Designing a nanobody against an Alistipes oxidoreductase

The target is an oxidoreductase from an unclassified Alistipes bacterium, and the sequence shown may be one domain of it.

Target sequence: MKQAVVIGATSGIGRSLALKLVAAGWRVGVVGRREALLRELKERYPTAFSYAAVDIAQPAACLNALSDLVERMGGMHLCVVCAGTGELNPSLDFTLEEPSILTNVRGWTAVVDWAYNYFEGRGGGDLAVVTSIGGLRGSASAPAYNASKAYQINYVEGLCQRSVQSASNVRIMEIRPGLVDTAMAKGSGLFWVMPVDRVANQALNALLKGRRLIVVTRRWLIVGWILRILPQFLYLRL

Starting nanobody: QVQLQESGGGLVQPGGSLRLSCAASGTLLRSLLMGWYRQAPGKERELVASILIFGFASYAESVEGRFTISRDNVKNTLYLQMNSLKPEDTAMYYCRDIEIGSWGQGTQVTVSS

Predicted structure:
């Protein structure tokens, strides 16, 4: 029986992915801040789910809870890091930016390092992280969020390089969503905006195939390409 | 905590028009993707229109050809022009920064038959 841990599992892509992993026969440890939502998952599938209620913005407590969770599960073969937060900040008020930094940078790094070291010490495993197409360029409206996602994209590339250079069996995968409507669980979506369920299905299929990078959906590849090549003087005027 | 604010809702007869506006509690700065949602009584909130920072818009089938989403880059305001309104368009309308997930308070649109 394969075991996975999904961090940021109480809503959005993380929750959908956790449920789909259980449907695919995995045992899943779900991690998030909202214990009631985690308990709901456990009650729905009592033998398939284990949980830890913890905030990744609290790294020491989070790493202790994660280690305990993995021990209770008997191991981990896949770790998916979906946790993240962001806020519009037109006034450049630091109090609106600090949660993104503490969660998306500080806590995120601690969790990703822990998972990499866990897998390296066990002779391999899969580490998947959910980033964002928004990390490709800065944002006037939410600078800390987009910067934190740029941090994650760059950090993951460094971990991929580390894995290759050390000949480790740690496989690292980036799931880079375009924009996902977390208020729309199912349905067809709009051309640029997909429901959570479709995004999670594509992510699951890519995880099971071992793909290193997936941009969801493929039309967001076009947006990503434009963002990477657009000269700064044009980008600043958008 | 930044709050998006919608305006321009109201009561209108079938076939009429309204223009909704969305601003932030400061300046609404441009984001990668903005959208308008609506929620009719007893129904789930649905996305009716979205616009990319590059200006490309997309619409739900139920409103295509009748609604136009636009952005005024000078005023930093997001608009939803609603024409040929039908009773089934009656809902609370919300603007949203889809990248961050921020919502407005909503503005009521009522189309009386």
């Amino acid at each position: 029986m394969k075991q996975a841990v999904v961090i940021g599992a109480t809503s959005g892509i993380g929750r959908s992915l956790a449920l789909k992993l259980v449907a695919a026969g995995w045992r899943v440890g779900v991690v998030g801040r909202r214990e009631a939502l985690l308990r709901e998952l456990k009650e729905r599938y009592p033998t398939a789910f284990s949980y830890a209620a913890v905030d990744i913005a609290q790294p020491a407590a989070c790493l202790n809870a994660l280690s305990d969770l993995v021990e209770r599960m008997g191991g981990m073969h896949l770790c998916v890091v979906c946790a993240g937060t962001g806020e519009l900040n037109p006034s450049l008020d630091f109090t609106l930016e600090e949660p993104s930094i503490l969660t998306n940078v500080r806590g995120w790094t601690a969790v990703v390092d822990w998972a990499y070291n866990y897998f390296e010490g066990r002779g391999g495993g899969d580490l998947a992280v959910v980033t964002s197409i928004g990390g490709l360029r800065g944002s006037a409206s939410a600078p800390a969020y987009n910067a934190s996602k740029a941090y994650q994209i760059n950090y993951v590339e460094g971990l991929c390089q580390r894995s290759v250079q050390s000949a480790s069996n740690v496989r690292i995968m980036e799931i880079r969503p375009g924009l996902v409507d977390t208020a729309m669980a199912k349905g067809s979506g709009l051309f640029w905006v997909m429901p959570v369920d479709r995004v999670a299905n594509q992510a699951l299929n890519a995880l099971l195939k071992g793909r290193r990078l997936i941009v969801v959906t493929r039309r967001w590849l076009i947006v990503g390409w434009i963002l990477r090549i657009l000269p700064q003087f044009l980008y600043l005027r958008l | 905590q930044v709050q998006l604010q919608e305006s321009g809702g109201g009561l209108v007869q079938p076939g009429g028009s309204l223009r909704l506006s969305c601003a932030a509690s400061g300046t609404l700065l441009r984001s990668l993707l903005m959208g308008w949602y609506r929620q009719a009584p007893g129904k789930e909130r649905e996305l009716v229109a979205s616009i990319l920072i590059f200006g490309f818009a997309s619409y739900a089938e139920s409103v295509e050809g009748r609604f136009t989403i636009s952005r005024d880059n000078v005023k930093n305001t997001l608009y939803l022009q609603m024409n040929s309104l039908k009773p089934e368009d009656t809902a609370m309308y919300y603007c949203r920064d889809i990248e961050i997930g921020s919502w407005g308070q909503g503005t009521q649109v009522t189309v009386s038959s």

The site spans the target's loops around Leu88, Ser141 and Leu179 to Val193, helices bearing Tyr145 and Trp220 to Leu227, and the terminal Leu238. Numbering runs sequentially along each chain, without an antibody scheme, and edits are always in the binder. All structures and effects come from computer prediction, and none has been confirmed by experiment. Each candidate is made from, and compared with, the best design so far, called the reference.

1. Q: What does Ile100Thr do in CDR3? A: The edit is predicted to be harmful. Ile100 rests against the target's Glu87, Leu88, Ala142 and Tyr145, whereas the threonine candidate cannot be placed with confidence. A smaller, more polar side chain probably suits this largely nonpolar patch less well. Ile100 stays.

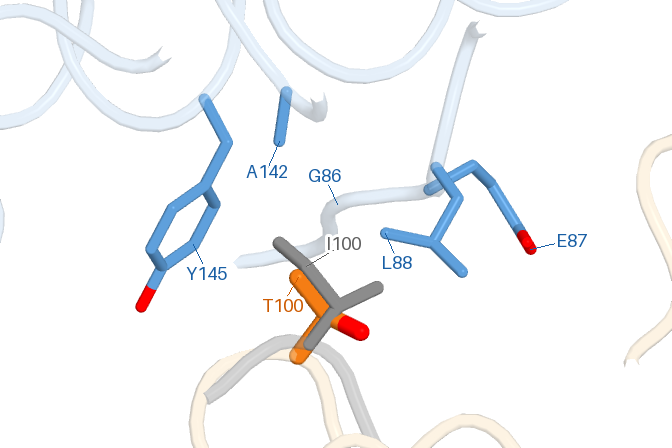
Ile100Thr beside the target's Leu88, Ala142 and Tyr145, with the old side chain gray, the new one orange and target residues blue. In every panel, a dashed line is a polar contact in that particular model; the discussion ignores those that don't recur across predictions.

2. Q: What about Arg30Gly in CDR1 with Ser58Asp in CDR2? A: The pair is predicted to be harmless, but no better. Asp58 forms hydrogen bonds to the backbone of the target's Phe191 and Trp192, which serine only grazed. However, Arg30's contact and hydrogen bond with the target's Leu238 disappear, as does the bond from binder Ser31 to target Ser141. Gains and losses may cancel, and neither edit is kept.

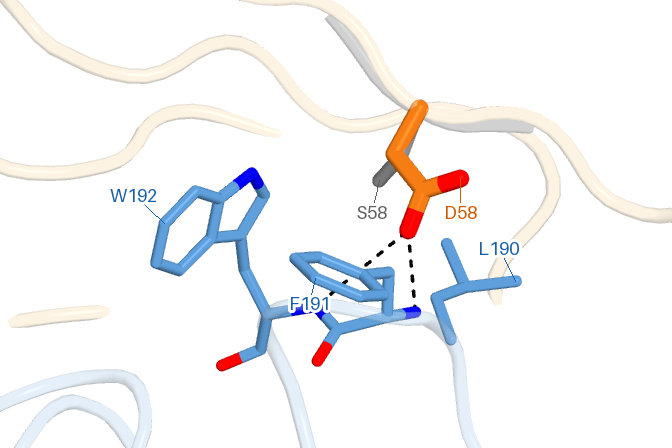
Ser58Asp with the target's Leu190, Phe191 and Trp192.

3. Q: How do Arg30Leu, Ser31Phe and Glu99Leu fare together? A: The candidate is less likely to bind, by the model, and has no reliable pose. The original residues hydrogen-bond to the target's Leu238, Ser141 and Asn146, respectively. Their nonpolar replacements cannot make side-chain hydrogen bonds, which may explain the result, though no single edit can be blamed. All are dropped.

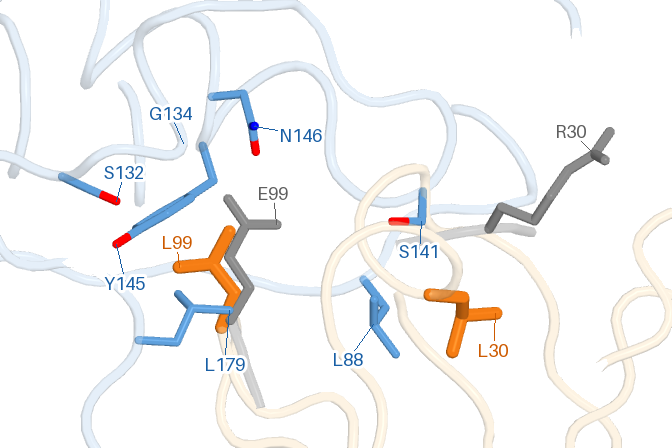
Glu99Leu and Arg30Leu, laid onto the earlier pose, with the target's Ser141, Asn146 and Leu179.

4. Q: What follows from Ser50Ala in CDR2? A: The modelled interaction gets stronger. Both side chains only brush the target's Leu190 and Val193, so the contacts do not explain the gain. Removing a hydroxyl near these nonpolar residues may help. This candidate becomes the reference.

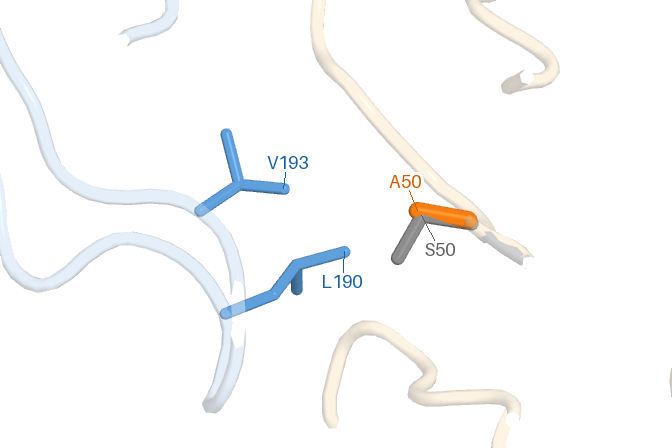
Ser50Ala near the target's Leu190 and Val193.

5. Q: What happens with Phe56Trp in CDR2 and Ile100Leu in CDR3? A: Together they are predicted to be helpful. The larger ring of Trp56 keeps phenylalanine's contact with the target's Trp192 and also reaches Ile226. Leu100 remains against the target's Gly86, Leu88 and Tyr145 while giving up Glu87 and Ala142, and binder Ser58 now meets target Phe191. The nonpolar surfaces may fit better, but the credit cannot be divided. Both edits carry forward.

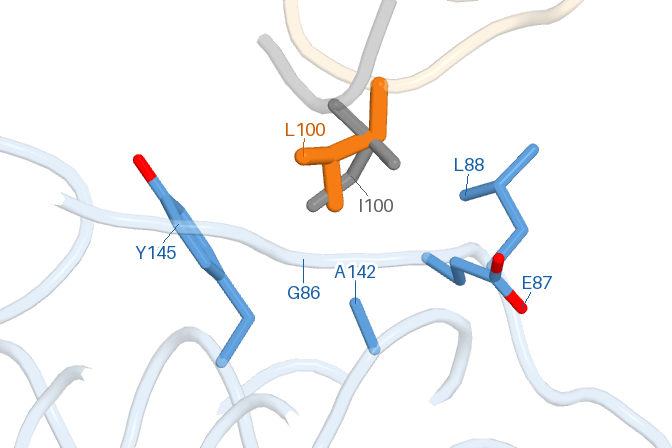
Ile100Leu among the target's Gly86, Glu87, Leu88, Ala142 and Tyr145.

6. Q: How does Leu100Thr fare in this setting? A: The modelled interaction gets much weaker. Leucine lies against the target's Gly86, Leu88 and Tyr145, and with threonine there is again no dependable pose. Taken with candidate 1, this suggests that the patch needs a sizeable hydrophobic side chain. Leu100 stays.

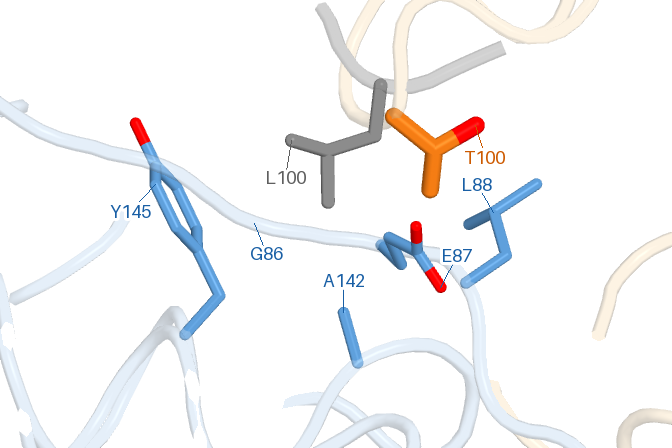
Leu100Thr, laid onto the earlier pose, beside the target's Gly86, Leu88 and Tyr145.

7. Q: What does Gly26Phe do in CDR1? A: Its predicted effect is neutral. Neither residue touches the target consistently, although nearby binder Leu28 gains contact with target Leu88. The added ring seems to find no partner, and the reference is unchanged.

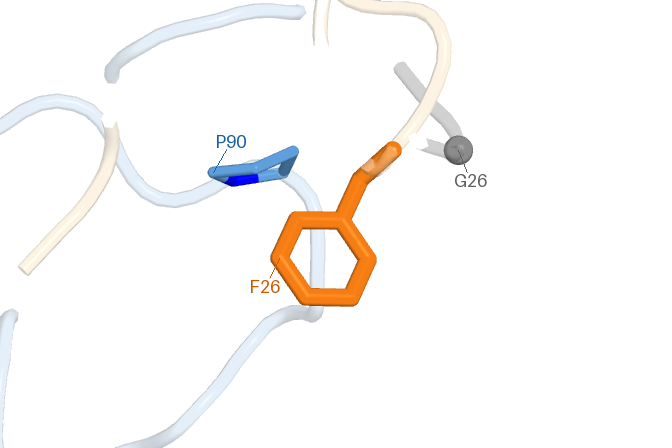
Gly26Phe shown with the target's Pro90.

8. Q: What if Gly26Phe and Ser58Asp are combined with Leu33Gly in CDR1? A: The candidate is more likely to bind, by the model. Asp58 adds hydrogen bonds to the backbone of the target's Phe191 and Trp192, and its carboxylate is a natural partner for backbone NH groups. Phe26 still has no steady partner, and Gly33 largely gives up leucine's contacts with the target's Leu179 and Val193. Meanwhile, binder Ile98 reaches target Leu179 as Glu99 leaves it, and binder Leu32 and Phe54 gain target Ile133 and Val223, respectively. Glycine may leave room for this repacking, but no edit is isolated. All three enter the reference.

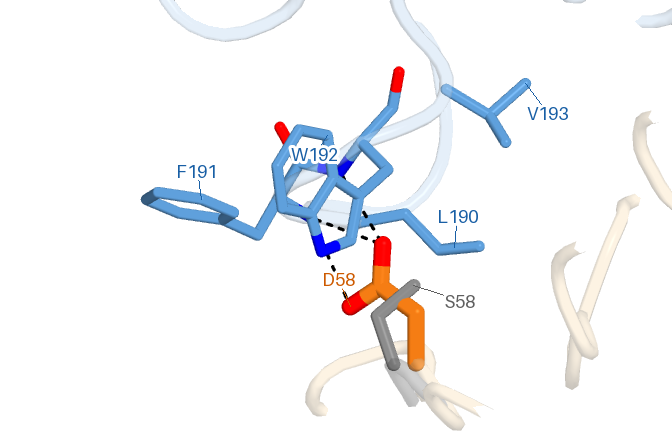
Ser58Asp alongside the target's Leu190, Phe191, Trp192 and Val193.

9. Q: What comes of Leu28Met, Arg30Gly and Ala50Ser? A: The modelled interaction stays about the same. Met28 loses leucine's contact with the target's Leu88, which binder Phe26 picks up. Gly30 replaces arginine's packing against the target's Leu238 with a hydrogen bond between backbones. Ser50, like alanine, only skims the target's Leu190 and Val193, and the other edits may mask alanine's earlier advantage. None is kept.

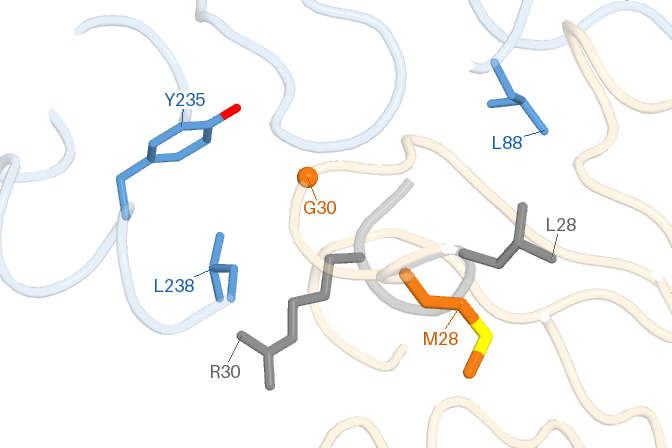
Arg30Gly and Leu28Met with the target's Leu88, Tyr235 and Leu238.

10. Q: Does Ile98Val in CDR3 change anything? A: It is predicted to be harmless, with no gain. The shorter valine keeps contact with the target's Leu179 but no longer reaches Val193, so that extra reach appears dispensable. The reference retains Ile98.

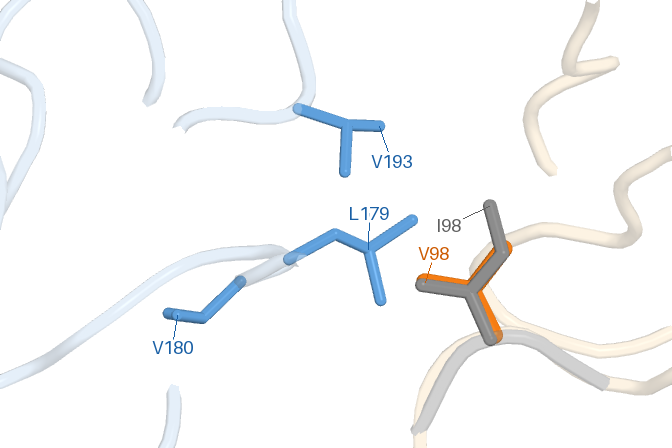
Ile98Val beside the target's Leu179, Val180 and Val193.

11. Q: How do Phe26Glu, Leu32Thr and Tyr59Trp fare? A: The modelled interaction gets weaker. Leu32 spans the target's Ile133, Leu179 and Trp220, while threonine holds only Leu179. Position 26 stays clear of the target, and position 59 remains at the fringe of its Gly189 and Leu190. Reduced hydrophobic contact at 32 is a plausible cause, although binder Glu99 also loses its hydrogen bond to target Ser132. The edits are set aside.

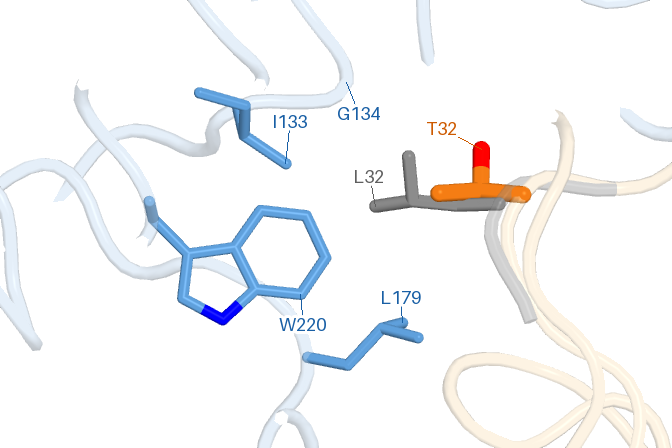
Leu32Thr with the target's Ile133, Gly134, Leu179 and Trp220.

12. Q: What is the effect of Asp97Ile in CDR3? A: The edit is predicted to be harmful. Both residues lie against the target's Leu88, which might seem to suit isoleucine. Yet binder Leu32 leaves the target's Ile133, Leu179 and Trp220 for Ser141. Aspartate may help hold the binder's loops in position, so the cost could be indirect. Asp97 stays.

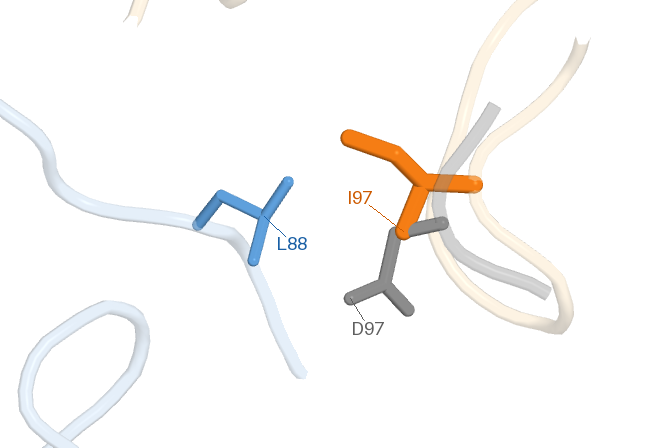
Asp97Ile next to the target's Leu88.

13. Q: What about Thr27Asp, Arg30Leu and Asp97Gly? A: This candidate is far less likely to bind, by the model. Position 27 loses the target's Ser141, position 30 moves from Leu238 to Ser141, and position 97 loses Leu88. Binder Leu32 also parts from target Trp220. The losses fit a rearrangement of the loops, but cannot be pinned on one edit. The reference stands.

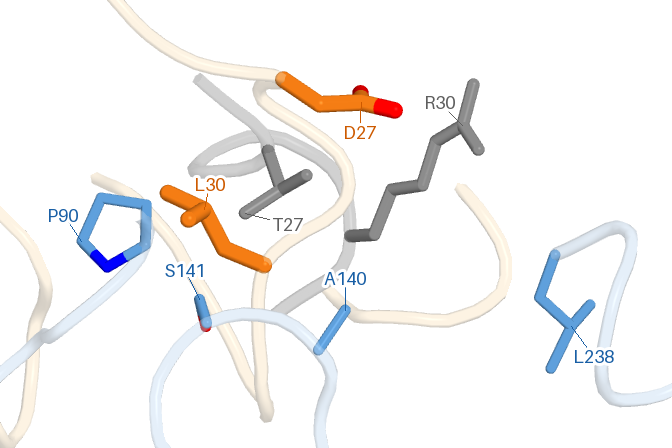
Arg30Leu and Thr27Asp with the target's Pro90, Ala140, Ser141 and Leu238.

14. Q: What do Thr27Asn and Ser31Tyr do in CDR1? A: The predicted chance of binding is about unchanged. Ser31 only grazes the target's Ser141, whereas Tyr31 lies across Leu88, Ser139, Ser141 and Ala142 and hydrogen-bonds to Asn146. Possibly offsetting this, Asn27 loosens threonine's contact with Ser141, and binder Leu32 loses target Trp220. Added contacts do not guarantee a better design, and neither edit is kept.

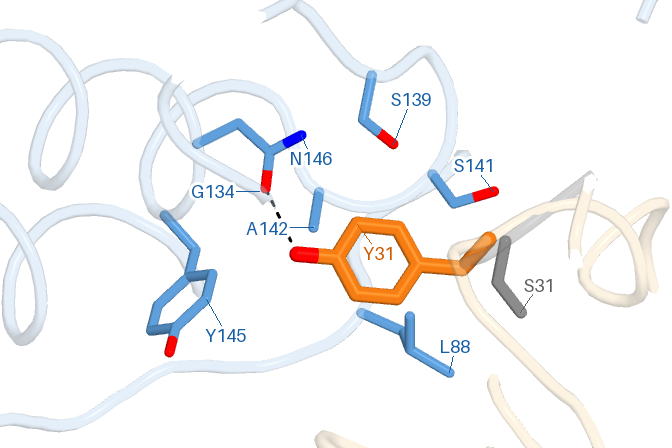
Ser31Tyr among the target's Leu88, Ser139, Ser141, Ala142 and Asn146.

15. Q: What follows from Thr27Ser with Leu32Asp? A: The candidate is less likely to bind, by the model. Asp32 abandons leucine's contacts with the target's Ile133, Leu179 and Trp220 and merely brushes Asn146. Ser27 touches the target's Ser141 more lightly than threonine, and binder Glu99 loses its bond to target Ser132. A charge probably suits the nonpolar cluster poorly, in line with candidate 11, though neither candidate isolates position 32. Both edits are dropped.

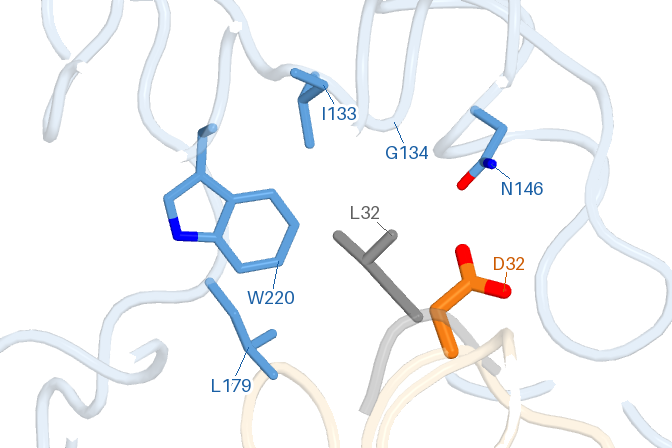
Leu32Asp with the target's Ile133, Asn146, Leu179 and Trp220.

16. Q: How do Ser31Asn and, in CDR2, Phe54Tyr fare? A: The modelled interaction gets much weaker. Asn31 gains a hydrogen bond to the target's Ser141. Tyr54 keeps phenylalanine's contacts with the target's Val223, Ile226, Leu227 and Leu238, and adds a bond to the backbone of Leu227. The contacts do not explain so large a drop. Burying a hydroxyl in this hydrophobic patch may be costly, but Asn31 could also be responsible. Neither carries forward.

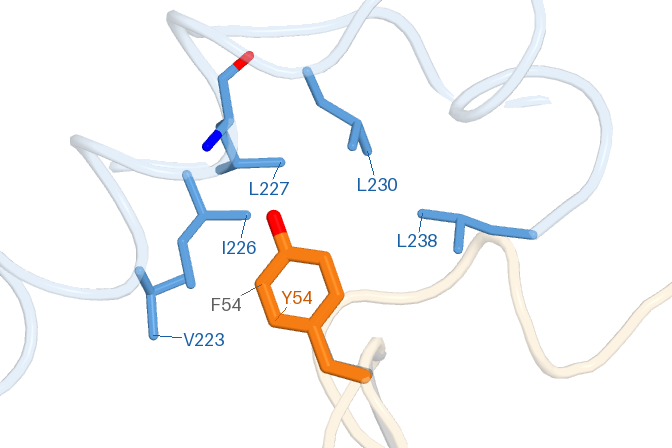
Phe54Tyr against the target's Val223, Ile226, Leu227 and Leu238.

17. Q: What does Ala50Arg do? A: It is predicted to be very harmful. Alanine sits just within reach of the target's Leu190 and Val193, while the arginine candidate yields no trustworthy pose. A long, charged side chain probably has neither room nor a partner there. Ala50 stays.

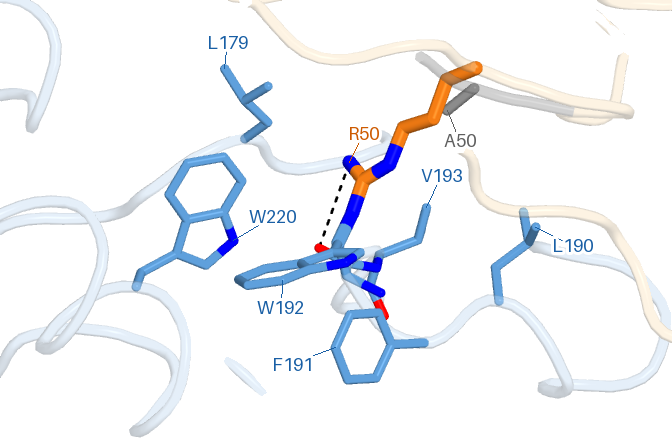
Ala50Arg with the target's Leu179, Leu190, Trp192 and Val193.

The best design overall is candidate 8, carrying Gly26Phe, Leu33Gly, Ser50Ala, Phe56Trp, Ser58Asp and Ile100Leu. It is far more likely to bind than the starting nanobody, by the model, and its predicted interface is moderately confident.

Final nanobody: QVQLQESGGGLVQPGGSLRLSCAASFTLLRSLGMGWYRQAPGKERELVAAILIFGWADYAESVEGRFTISRDNVKNTLYLQMNSLKPEDTAMYYCRDIELGSWGQGTQVTVSS

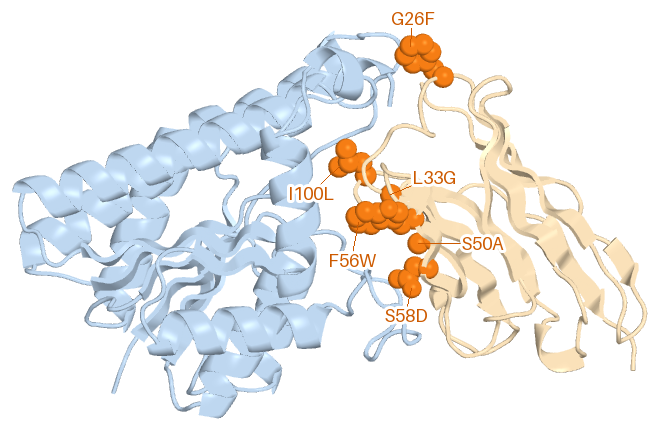
The final complex, with the target pale blue, the binder pale orange and side chains that differ from the start as orange spheres.

For this target, the predictions favor a largely hydrophobic interface. The clearest preferences are leucine or isoleucine at binder position 100, against the target's Leu88 and Tyr145, and a small residue, preferably alanine, at 50, near its Leu190 and Val193. Evidence from combined edits supports binder Leu32 against target Ile133, Leu179 and Trp220, Phe54 against the patch around Leu227, and Trp56 against Trp192 and Ile226. Binder position 98 accepts isoleucine or valine beside target Leu179.

Among polar residues, the favored design has binder Asp58 bonded to the backbone of target Phe191 and Trp192, Glu99 bonded to Ser132 and Tyr145, and Asp97 beside Leu88. The predictions argue against threonine at binder position 100, arginine at 50 and isoleucine at 97 and, less certainly, against polar residues at 32 and tyrosine at 54.